# Designing a nanobody against a Bacillaceae DUF2922 protein

The target, a DUF2922 domain-containing protein from Bacillaceae: MPYHIKVYVIGREQPIYESIRDDGDVNKAAKSIDGALTENKIVSFGVMKEDEVLVRSENVTHVEITETSKS

The starting nanobody (VHH): QVQLQESGGGLVQPGGSLRLSCIASGRTSNINEMGWFRQVPGKERTFVSGISRSGRVKYYVNSVKGRFTISRDRAKNTVYLQMNSLKPEDTAVYYCAAAESYGRYDYWGQGTQVTVSS

Co-folded model of the target and the binder:
């Protein structure tokens, strides 16, 4: 089941990272992201347009996950 | 255990807005996710939106994305659902829910009715 991840930071209306993933378990992704933002000063969200996206966790306003359904 | 108390439901016209609130009490230290589900009579309860413990990972189903915003105030153990641009299709009983494990909602509120009608 595919899901869309978007990462937002302070001062920008557009996401600085977005990707569509189909790795099966959106809940594992959510747990990993929430944990990383809580425990690390700098978080890598992966590669977008050939560049690794690194963000200071304090600058992340939220990470948005959208899927067809979660039941 | 964990008790959830919802408020903020009501009757609004299409295009209107409502803000739902859910206060969590009890043993909340083990809660990793809170969220909102909705149910239309005769149909199964469906997920609407969720938010992580830190408040920084937010989930939305496509049908509400851009119209609904979930947020939380950790100090008050409260989760909010701001519902804008409401449509008749949003009419349902909305339930607050809490999960100890991501994606497994173990605790439920009593529900609050949202009715969108012209």
């Amino acid at each position: 089941m595919p899901y869309h991840i978007k990462v937002y930071v302070i001062g920008r209306e557009q996401p600085i990272y977005e990707s569509i993933r189909d790795d099966g378990d959106v809940n594992k992704a959510a747990k990993s992201i929430d944990g990383a933002l809580t425990e690390n000063k700098i978080v890598s969200f992966g590669v977008m347009k050939e560049d690794e996206v690194l963000v200071r966790s304090e600058n992340v306003t939220h990470v948005e996950i959208t899927e067809t359904s979660k039941s | 255990q964990v008790q959830l108390q919802e408020s903020g439901g009501g009757l609004v016209q299409p295009g209107g807005s409502l803000r739902l609130s859910c206060i969590a009490s009890g043993r909340t230290s083990n809660i990793n996710e809170m969220g909102w589900f909705r149910q239309v009579p005769g149909k199964e309860r469906t997920f609407v939106s969720g938010i992580s413990r830190s408040g920084r990972v937010k989930y939305y189903v496509n049908s509400v994305k851009g119209r609904f915003t979930i947020s939380r105030d950790r100090a008050k153990n409260t989760v909010y659902l701001q519902m804008n641009s409401l449509k008749p299709e949003d009419t349902a009983v909305y339930y607050c829910a809490a999960a100890e494990s991501y994606g497994r909602y173990d605790y439920w509120g009593q529900g609050t009715q949202v009715t969108v009608s012209s």

The target site combines helical residues between Val26 and Thr38 with a strand running from Thr61 to Glu67 and a few neighbours. Numbering is sequential along each chain and follows no antibody scheme. All structures and binding effects here are predicted by computation, not measured.

Each mutant is built from the current lead, initially the starting nanobody, and compared with it. Replacements are always in the binder, whose variable loops are CDR1, CDR2 and CDR3.

## p.Gly103Asp

Q: What does p.Gly103Asp, which adds negative charge to CDR3, do?

A: It is predicted to diminish binding. Neither the starting nanobody nor this mutant can be placed reliably on the target, so contacts cannot tell us why.

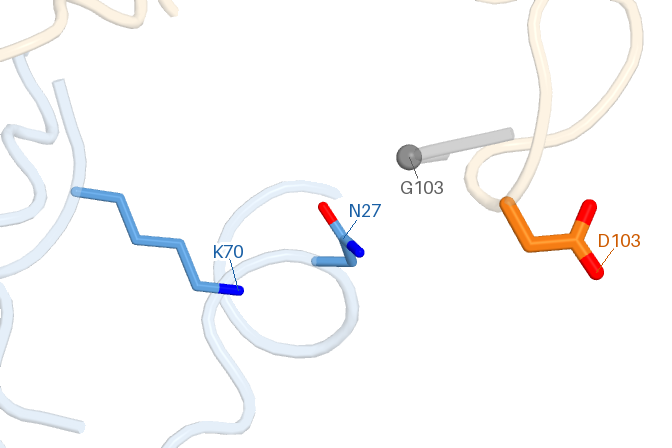
Binder p.Gly103Asp, with the old residue in gray, the new in orange, and target Asn27 and Lys70 in blue. In every panel, a dashed line is a polar contact in that particular model; a bond that most other predictions lack is treated as absent in the text.

## p.Val57Phe

Q: How does p.Val57Phe, an aromatic ring in CDR2, fare?

A: The mutant is predicted to bind more weakly. It gains hydrophobic bulk, but where that bulk lands is uncertain.

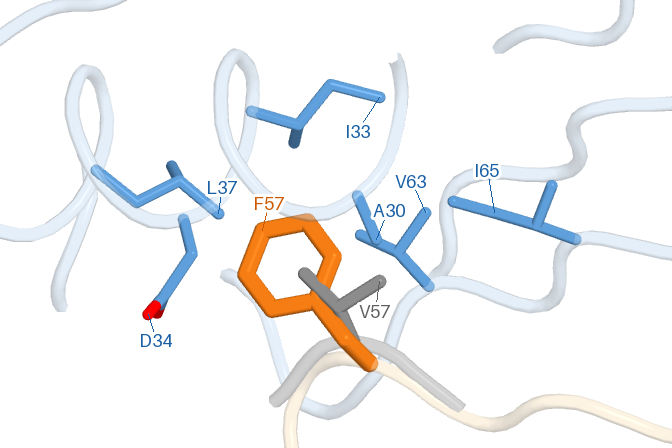
Binder p.Val57Phe with target Ala30, Ile33, Asp34 and Ile65.

## p.Tyr102Leu

Q: What if CDR3 gives up a ring and its hydroxyl through p.Tyr102Leu?

A: The replacement is predicted to diminish binding, again without a dependable complex to interpret.

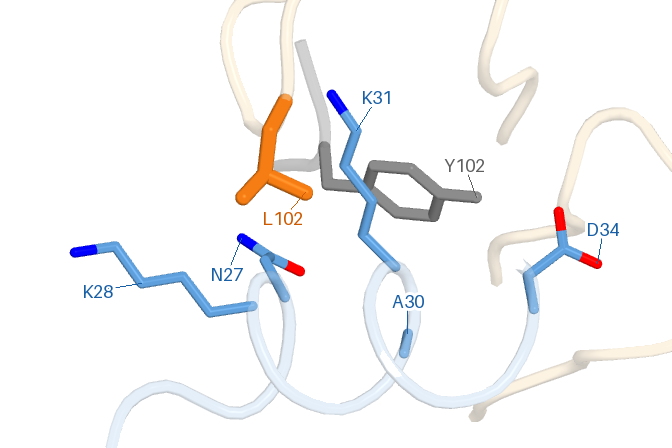
Binder p.Tyr102Leu with target Asn27, Ala30, Lys31 and Asp34.

## p.Lys58Leu

Q: What follows when p.Lys58Leu removes a positive charge from CDR2?

A: This nanobody is predicted to bind more weakly, and its orientation on the target remains unsettled.

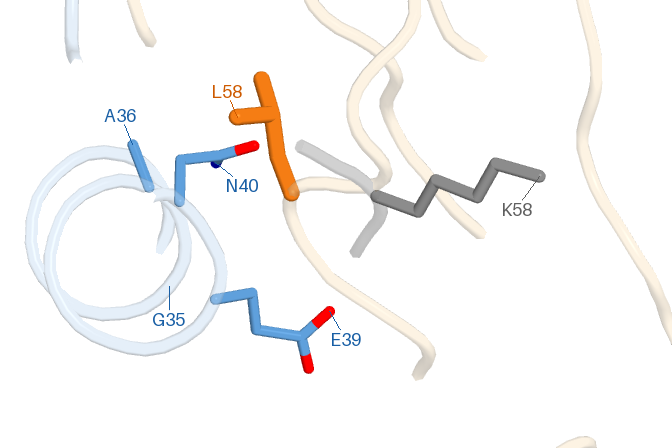
Binder p.Lys58Leu with target Gly35, Ala36, Glu39 and Asn40, the old binder overlaid on the new pose.

## p.Val57Leu and p.Gly103Pro

Q: How do p.Val57Leu and p.Gly103Pro act together?

A: They are predicted to diminish binding. Leucine enlarges a CDR2 side chain and proline restricts the CDR3 backbone, but their effects cannot be separated.

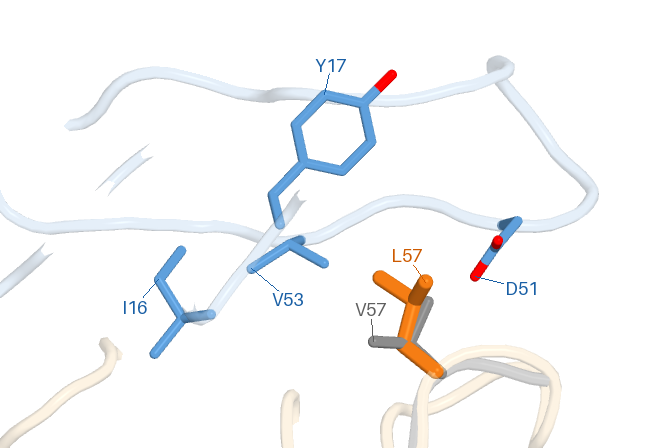
Binder p.Val57Leu with target Ile16, Tyr17, Asp51 and Val53, the old binder overlaid on the new pose.

## p.Arg56His and p.Tyr105Leu

Q: What about p.Arg56His in CDR2 with p.Tyr105Leu in CDR3?

A: The double mutant is predicted to bind more weakly. No trustworthy contacts point to either replacement.

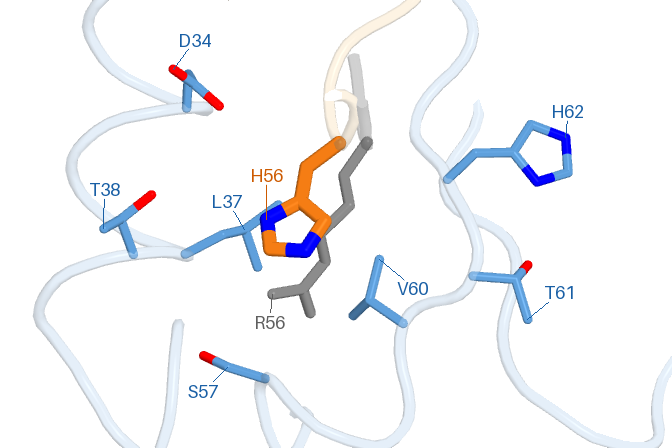
Binder p.Arg56His with target Leu37, Ser57, Val60 and His62.

## p.Tyr102Val

Q: How does p.Tyr102Val, a small branched side chain in CDR3, compare?

A: It is predicted to diminish binding, as leucine is at this position. The complex stays ill-defined.

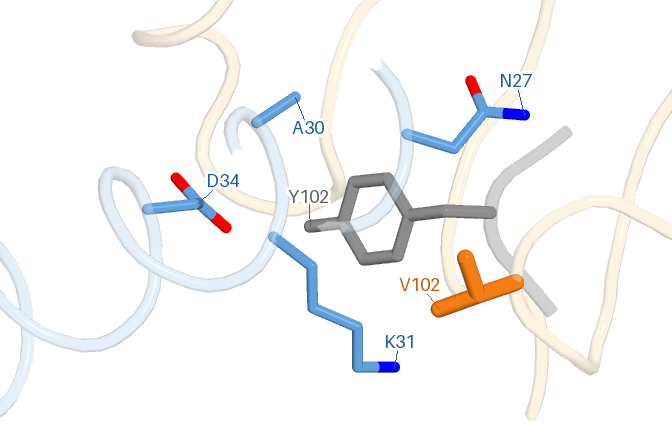
Binder p.Tyr102Val with target Asn27, Ala30, Lys31 and Asp34.

## p.Arg56Val and p.Tyr102Phe

Q: What happens when p.Arg56Val and p.Tyr102Phe make CDR2 and CDR3 less polar?

A: The mutant is predicted to bind more weakly, with no clear placement to explain it. The starting nanobody remains the current lead.

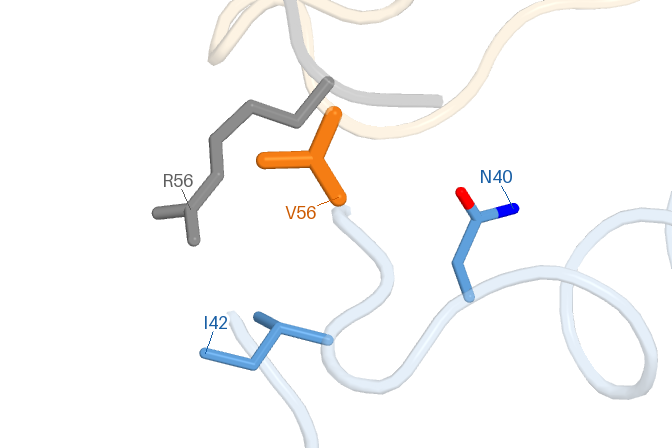
Binder p.Arg56Val with target Asn40 and Ile42, the old binder overlaid on the new pose.

## p.Tyr102Phe and p.Asp106Gly

Q: What if p.Tyr102Phe comes with p.Asp106Gly, both in CDR3?

A: The pair is predicted to boost binding, and this mutant becomes the current lead. A credible complex now emerges, with binder Phe102 lying against the target helix at Asn27, Ala30, Lys31 and Asp34. An alanine methyl group and the carbon portions of polar side chains can make a good surface for a ring.

Binder Gly106 has no lasting contact with the target, though losing a charge or freeing the loop could matter indirectly. Neither replacement is tested alone, so the credit belongs to the pair.

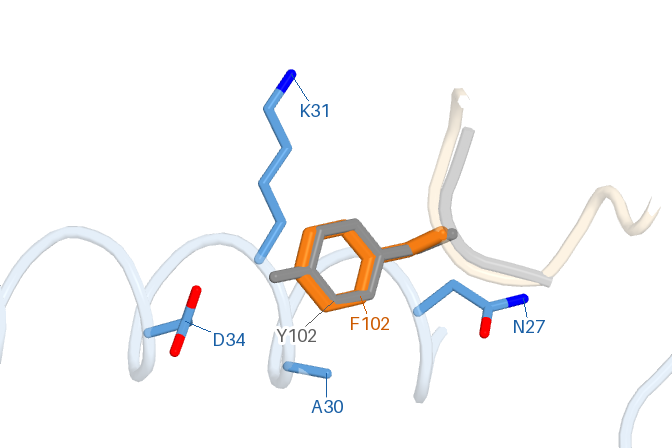
Binder p.Tyr102Phe with target Asn27, Ala30, Lys31 and Asp34.

## p.Lys58His

Q: How does CDR2 respond to p.Lys58His?

A: The mutant is predicted to bind more tightly and takes over as the current lead. Like the lysine, binder His58 rests against target His62 and forms backbone hydrogen bonds with target Val63 and Ile65, as neighbouring strands do in a sheet. The partners are unchanged, so they do not explain the gain; perhaps the compact ring fits better.

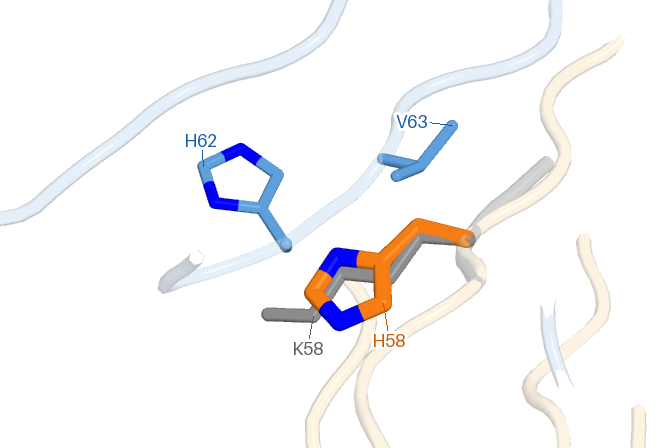
Binder p.Lys58His with target His62 and Val63.

## p.His58Leu

Q: What does p.His58Leu do at the same position?

A: It is predicted to diminish binding sharply. Where binder His58 pairs with the target strand, the leucine mutant has no reliable placement at all. Leucine offers the same backbone groups, which suggests that the side chain matters even where the hydrogen bonds come from the backbone.

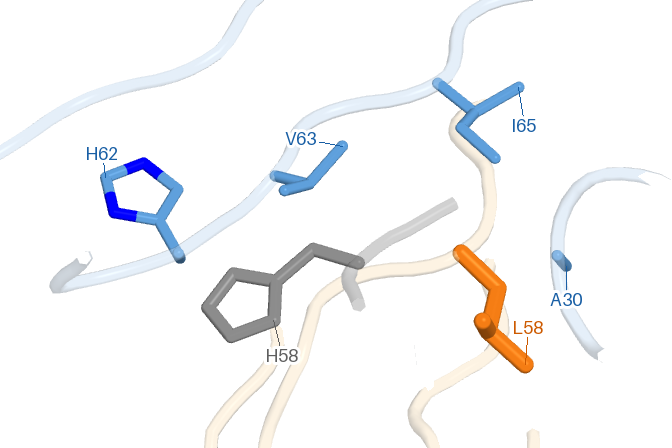
Binder p.His58Leu overlaid on the earlier pose, with target His62, Val63 and Ile65.

## p.Val57Asn

Q: And p.Val57Asn, a polar amide next door?

A: This mutant is predicted to bind far more weakly, and its orientation becomes uncertain. Binder Val57 nestles between the target helix (Ala30, Ile33, Asp34) and strand (Ile65). In that largely hydrophobic groove, an amide would probably shed water without finding new hydrogen-bond partners.

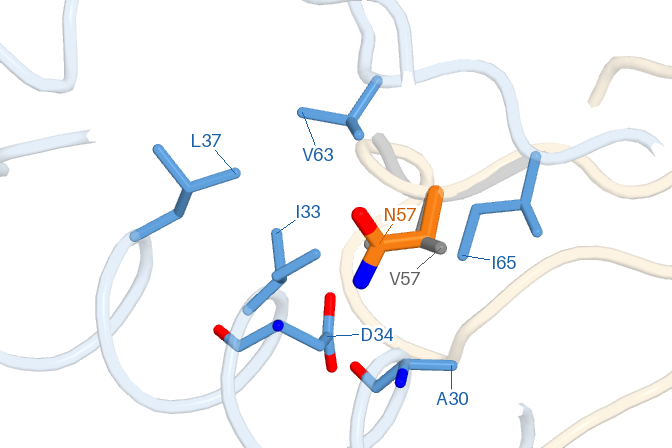
Binder p.Val57Asn overlaid on the earlier pose, with target Ala30, Ile33, Asp34 and Ile65.

## p.His58Arg

Q: What comes of p.His58Arg, a long, positive side chain?

A: It is predicted to diminish binding. Binder Arg58 still touches target His62 and keeps the backbone bonds to target Val63 and Ile65, so the contacts leave the loss unexplained. Histidine is favored over both arginine and lysine, possibly because it is shorter and usually neutral.

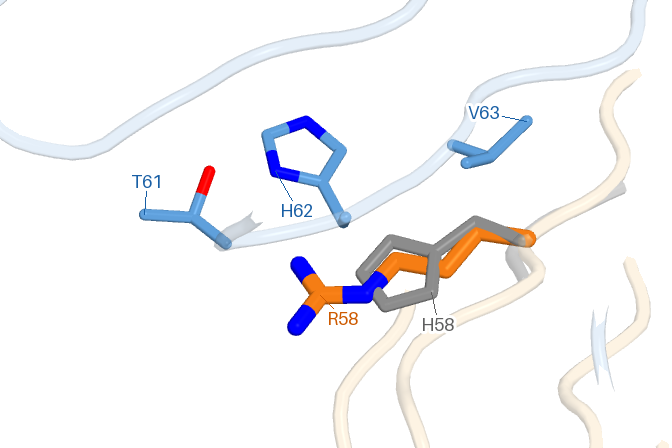
Binder p.His58Arg with target Thr61, His62 and Val63.

## p.Ser54Tyr

Q: How does enlarging a CDR2 residue through p.Ser54Tyr turn out?

A: The mutant is predicted to bind much more weakly. Binder Ser54 hydrogen-bonds to target Asp34; tyrosine bonds to it through the backbone instead and leans on target Asp34 and Thr38.

Binder Arg56 gains contacts with target Asp34 and Val60. However, binder framework residues Tyr60 and Asn62 lose their backbone bonds to target Glu67, and binder Phe102 leaves target Asp34. The bulky ring seems to shift the nanobody, loosening the far end of the strand pairing.

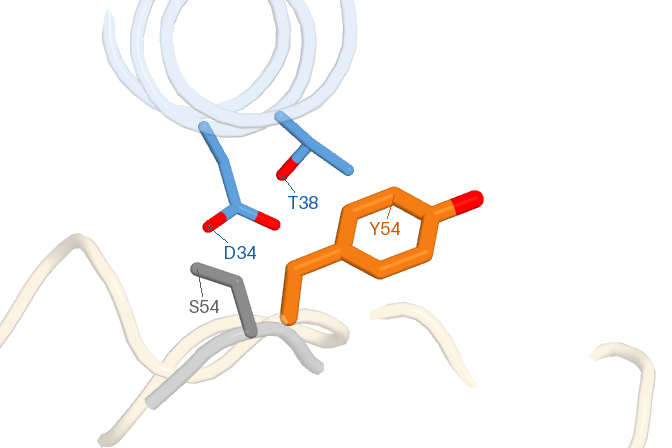
Binder p.Ser54Tyr with target Asp34 and Thr38.

## p.Arg56Asp and p.His58Thr

Q: What results from combining p.Arg56Asp and p.His58Thr in CDR2?

A: Together they are predicted to diminish binding greatly, leaving no dependable complex. In the current lead, binder Arg56 lies along target Leu37, hydrogen-bonds to the backbone of target Leu37 and Ser57, and pairs its own backbone with target Val63. A short, charged aspartate may cover Leu37 poorly, but losing the binder's His58 ring could also be responsible.

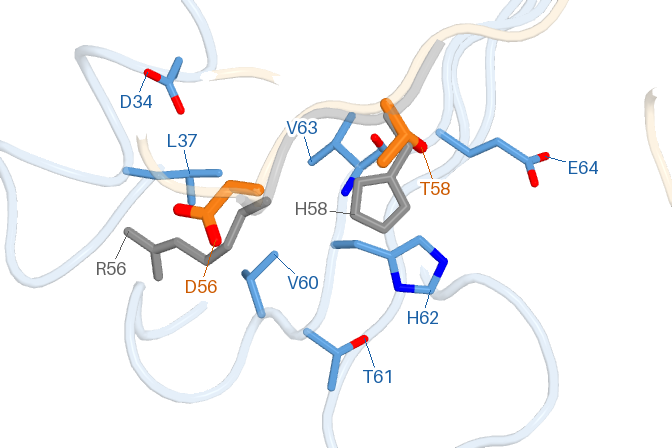
Binder p.Arg56Asp and p.His58Thr overlaid on the earlier pose, with target Leu37, His62 and Val63.

## p.Tyr59Met

Q: What does p.Tyr59Met, a flexible chain in place of a CDR2 ring, do?

A: It is predicted to boost binding and joins the current lead. Binder Tyr59 touches target Val26, Ala30 and Ile65, and hydrogen-bonds to target Asn27 and the Val26 backbone. Methionine keeps only the nonpolar contact with Val26 and Ala30. It may fit that patch more comfortably, and hydrogen bonds can be worth little when water competes for them.

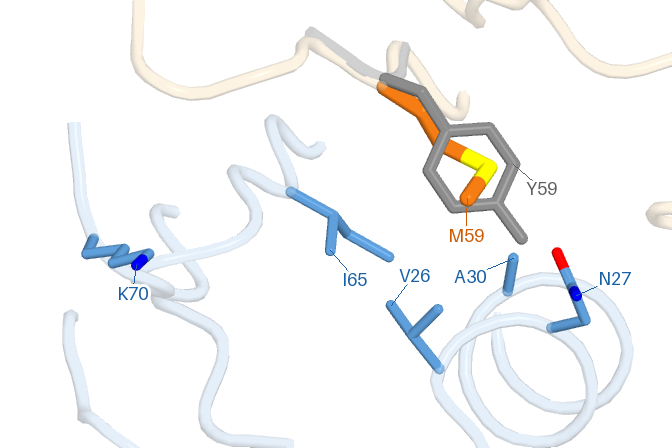
Binder p.Tyr59Met with target Val26, Asn27, Ala30 and Ile65.

## p.Ser52Arg and p.Arg53Ser

Q: What if p.Ser52Arg and p.Arg53Ser swap two CDR2 neighbours?

A: The mutant is predicted to bind far more weakly. Beforehand, binder Ser52 sits against target Asp34 and hydrogen-bonds to it, while binder Arg53 only grazes it. Afterwards, Arg52 forms a salt bridge with that aspartate and Ser53 has no persistent partner.

Meanwhile, binder Val57, Met59 and Phe102 lose touch with target Ile65, Val26 and Asn27, respectively. Making room for arginine probably costs more in packing than the salt bridge returns, although neither replacement is isolated.

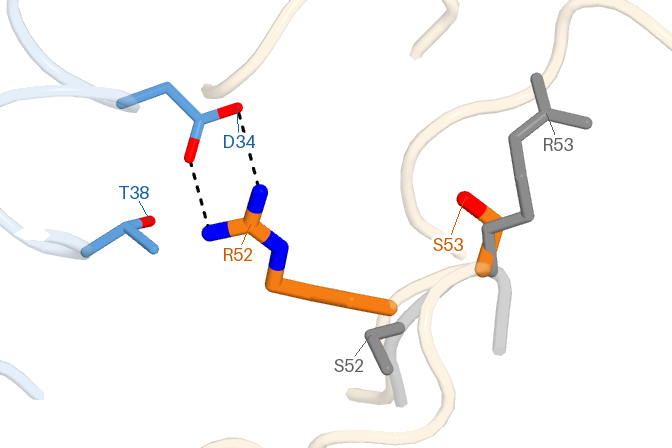
Binder p.Ser52Arg and p.Arg53Ser with target Asp34 and Thr38, the old binder overlaid on the new pose.

## p.Met59Tyr and p.Phe102Trp

Q: How do the larger side chains of p.Met59Tyr and p.Phe102Trp fare?

A: They are predicted to diminish binding. Binder Tyr59 meets target Ile65 instead of Val26 and Ala30, while binder Trp102 retains target Ala30, Lys31 and Asp34 but misses Asn27. Undoing the earlier methionine gain may account for the loss, so tryptophan's own effect remains open.

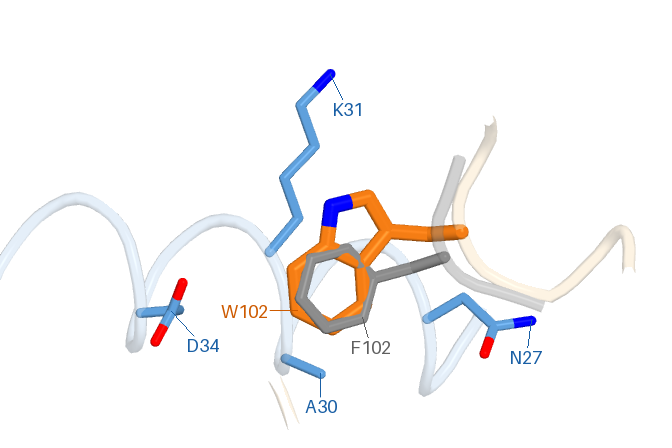
Binder p.Phe102Trp with target Asn27, Ala30, Lys31 and Asp34.

## p.Met34Thr and p.Arg56Leu

Q: What about p.Met34Thr in CDR1 with p.Arg56Leu in CDR2?

A: This mutant is predicted to bind more tightly and becomes the current lead. Binder Leu56 gives up arginine's hydrogen bonds to the backbone of target Leu37 and Ser57, yet still covers Leu37 and pairs with the backbone of target Val63. Binder Asn62 also gains contact with target Thr68.

Leucine against leucine is a plausible hydrophobic match. Binder residue 34 has no stable target contact in either form, but it could influence loop shape, so neither replacement earns sole credit.

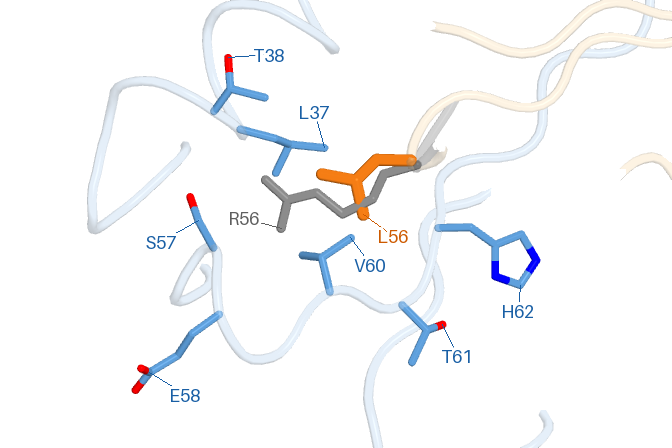
Binder p.Arg56Leu with target Leu37, Thr38, Ser57 and Val60.

## What this target wants from a binder

The best design overall carries p.Met34Thr, p.Arg56Leu, p.Lys58His, p.Tyr59Met, p.Tyr102Phe and p.Asp106Gly, and is predicted to bind far more tightly than the start, through a confidently modelled interface.

Its sequence: QVQLQESGGGLVQPGGSLRLSCIASGRTSNINETGWFRQVPGKERTFVSGISRSGLVHMYVNSVKGRFTISRDRAKNTVYLQMNSLKPEDTAVYYCAAAESFGRYGYWGQGTQVTVSS

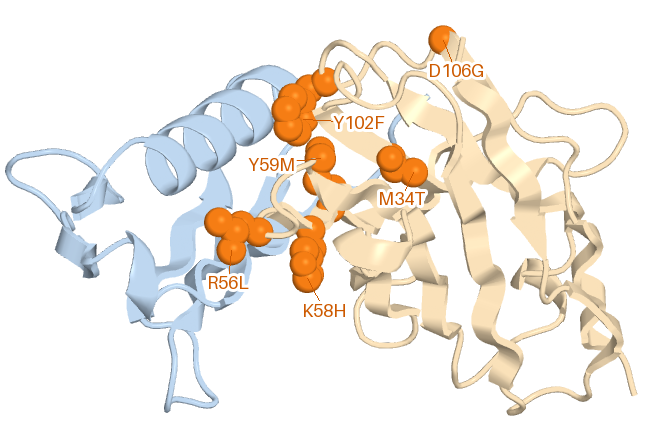
The whole final complex, with the target pale blue, the binder pale orange and side chains that differ from the start as orange spheres.

The predictions favor a binder that pairs backbone to backbone with the target strand. Binder Leu56, His58, Tyr60 and Asn62 do this along target Val63, Ile65 and Glu67, so the framework shares the work with CDR2. Binder Lys65 also touches target Thr66, though it sits near the like charge of target Lys6.

Against the target helix, they favor nonpolar side chains of fitting size: binder Leu56, Val57, Met59 and Phe102. Small hydroxyl groups at binder Ser52 and Ser54 suit target Asp34, and histidine is the preferred residue among those tried at binder position 58.

They disfavor bulk at binder position 54, a polar amide at 57 and leucine or a long positive side chain at 58. Arginine at 52 and aspartate at 56 are also suspect, though each appears only in a double mutant. In these models, preserving strand pairing and hydrophobic fit appears to matter more than adding a hydrogen bond or salt bridge.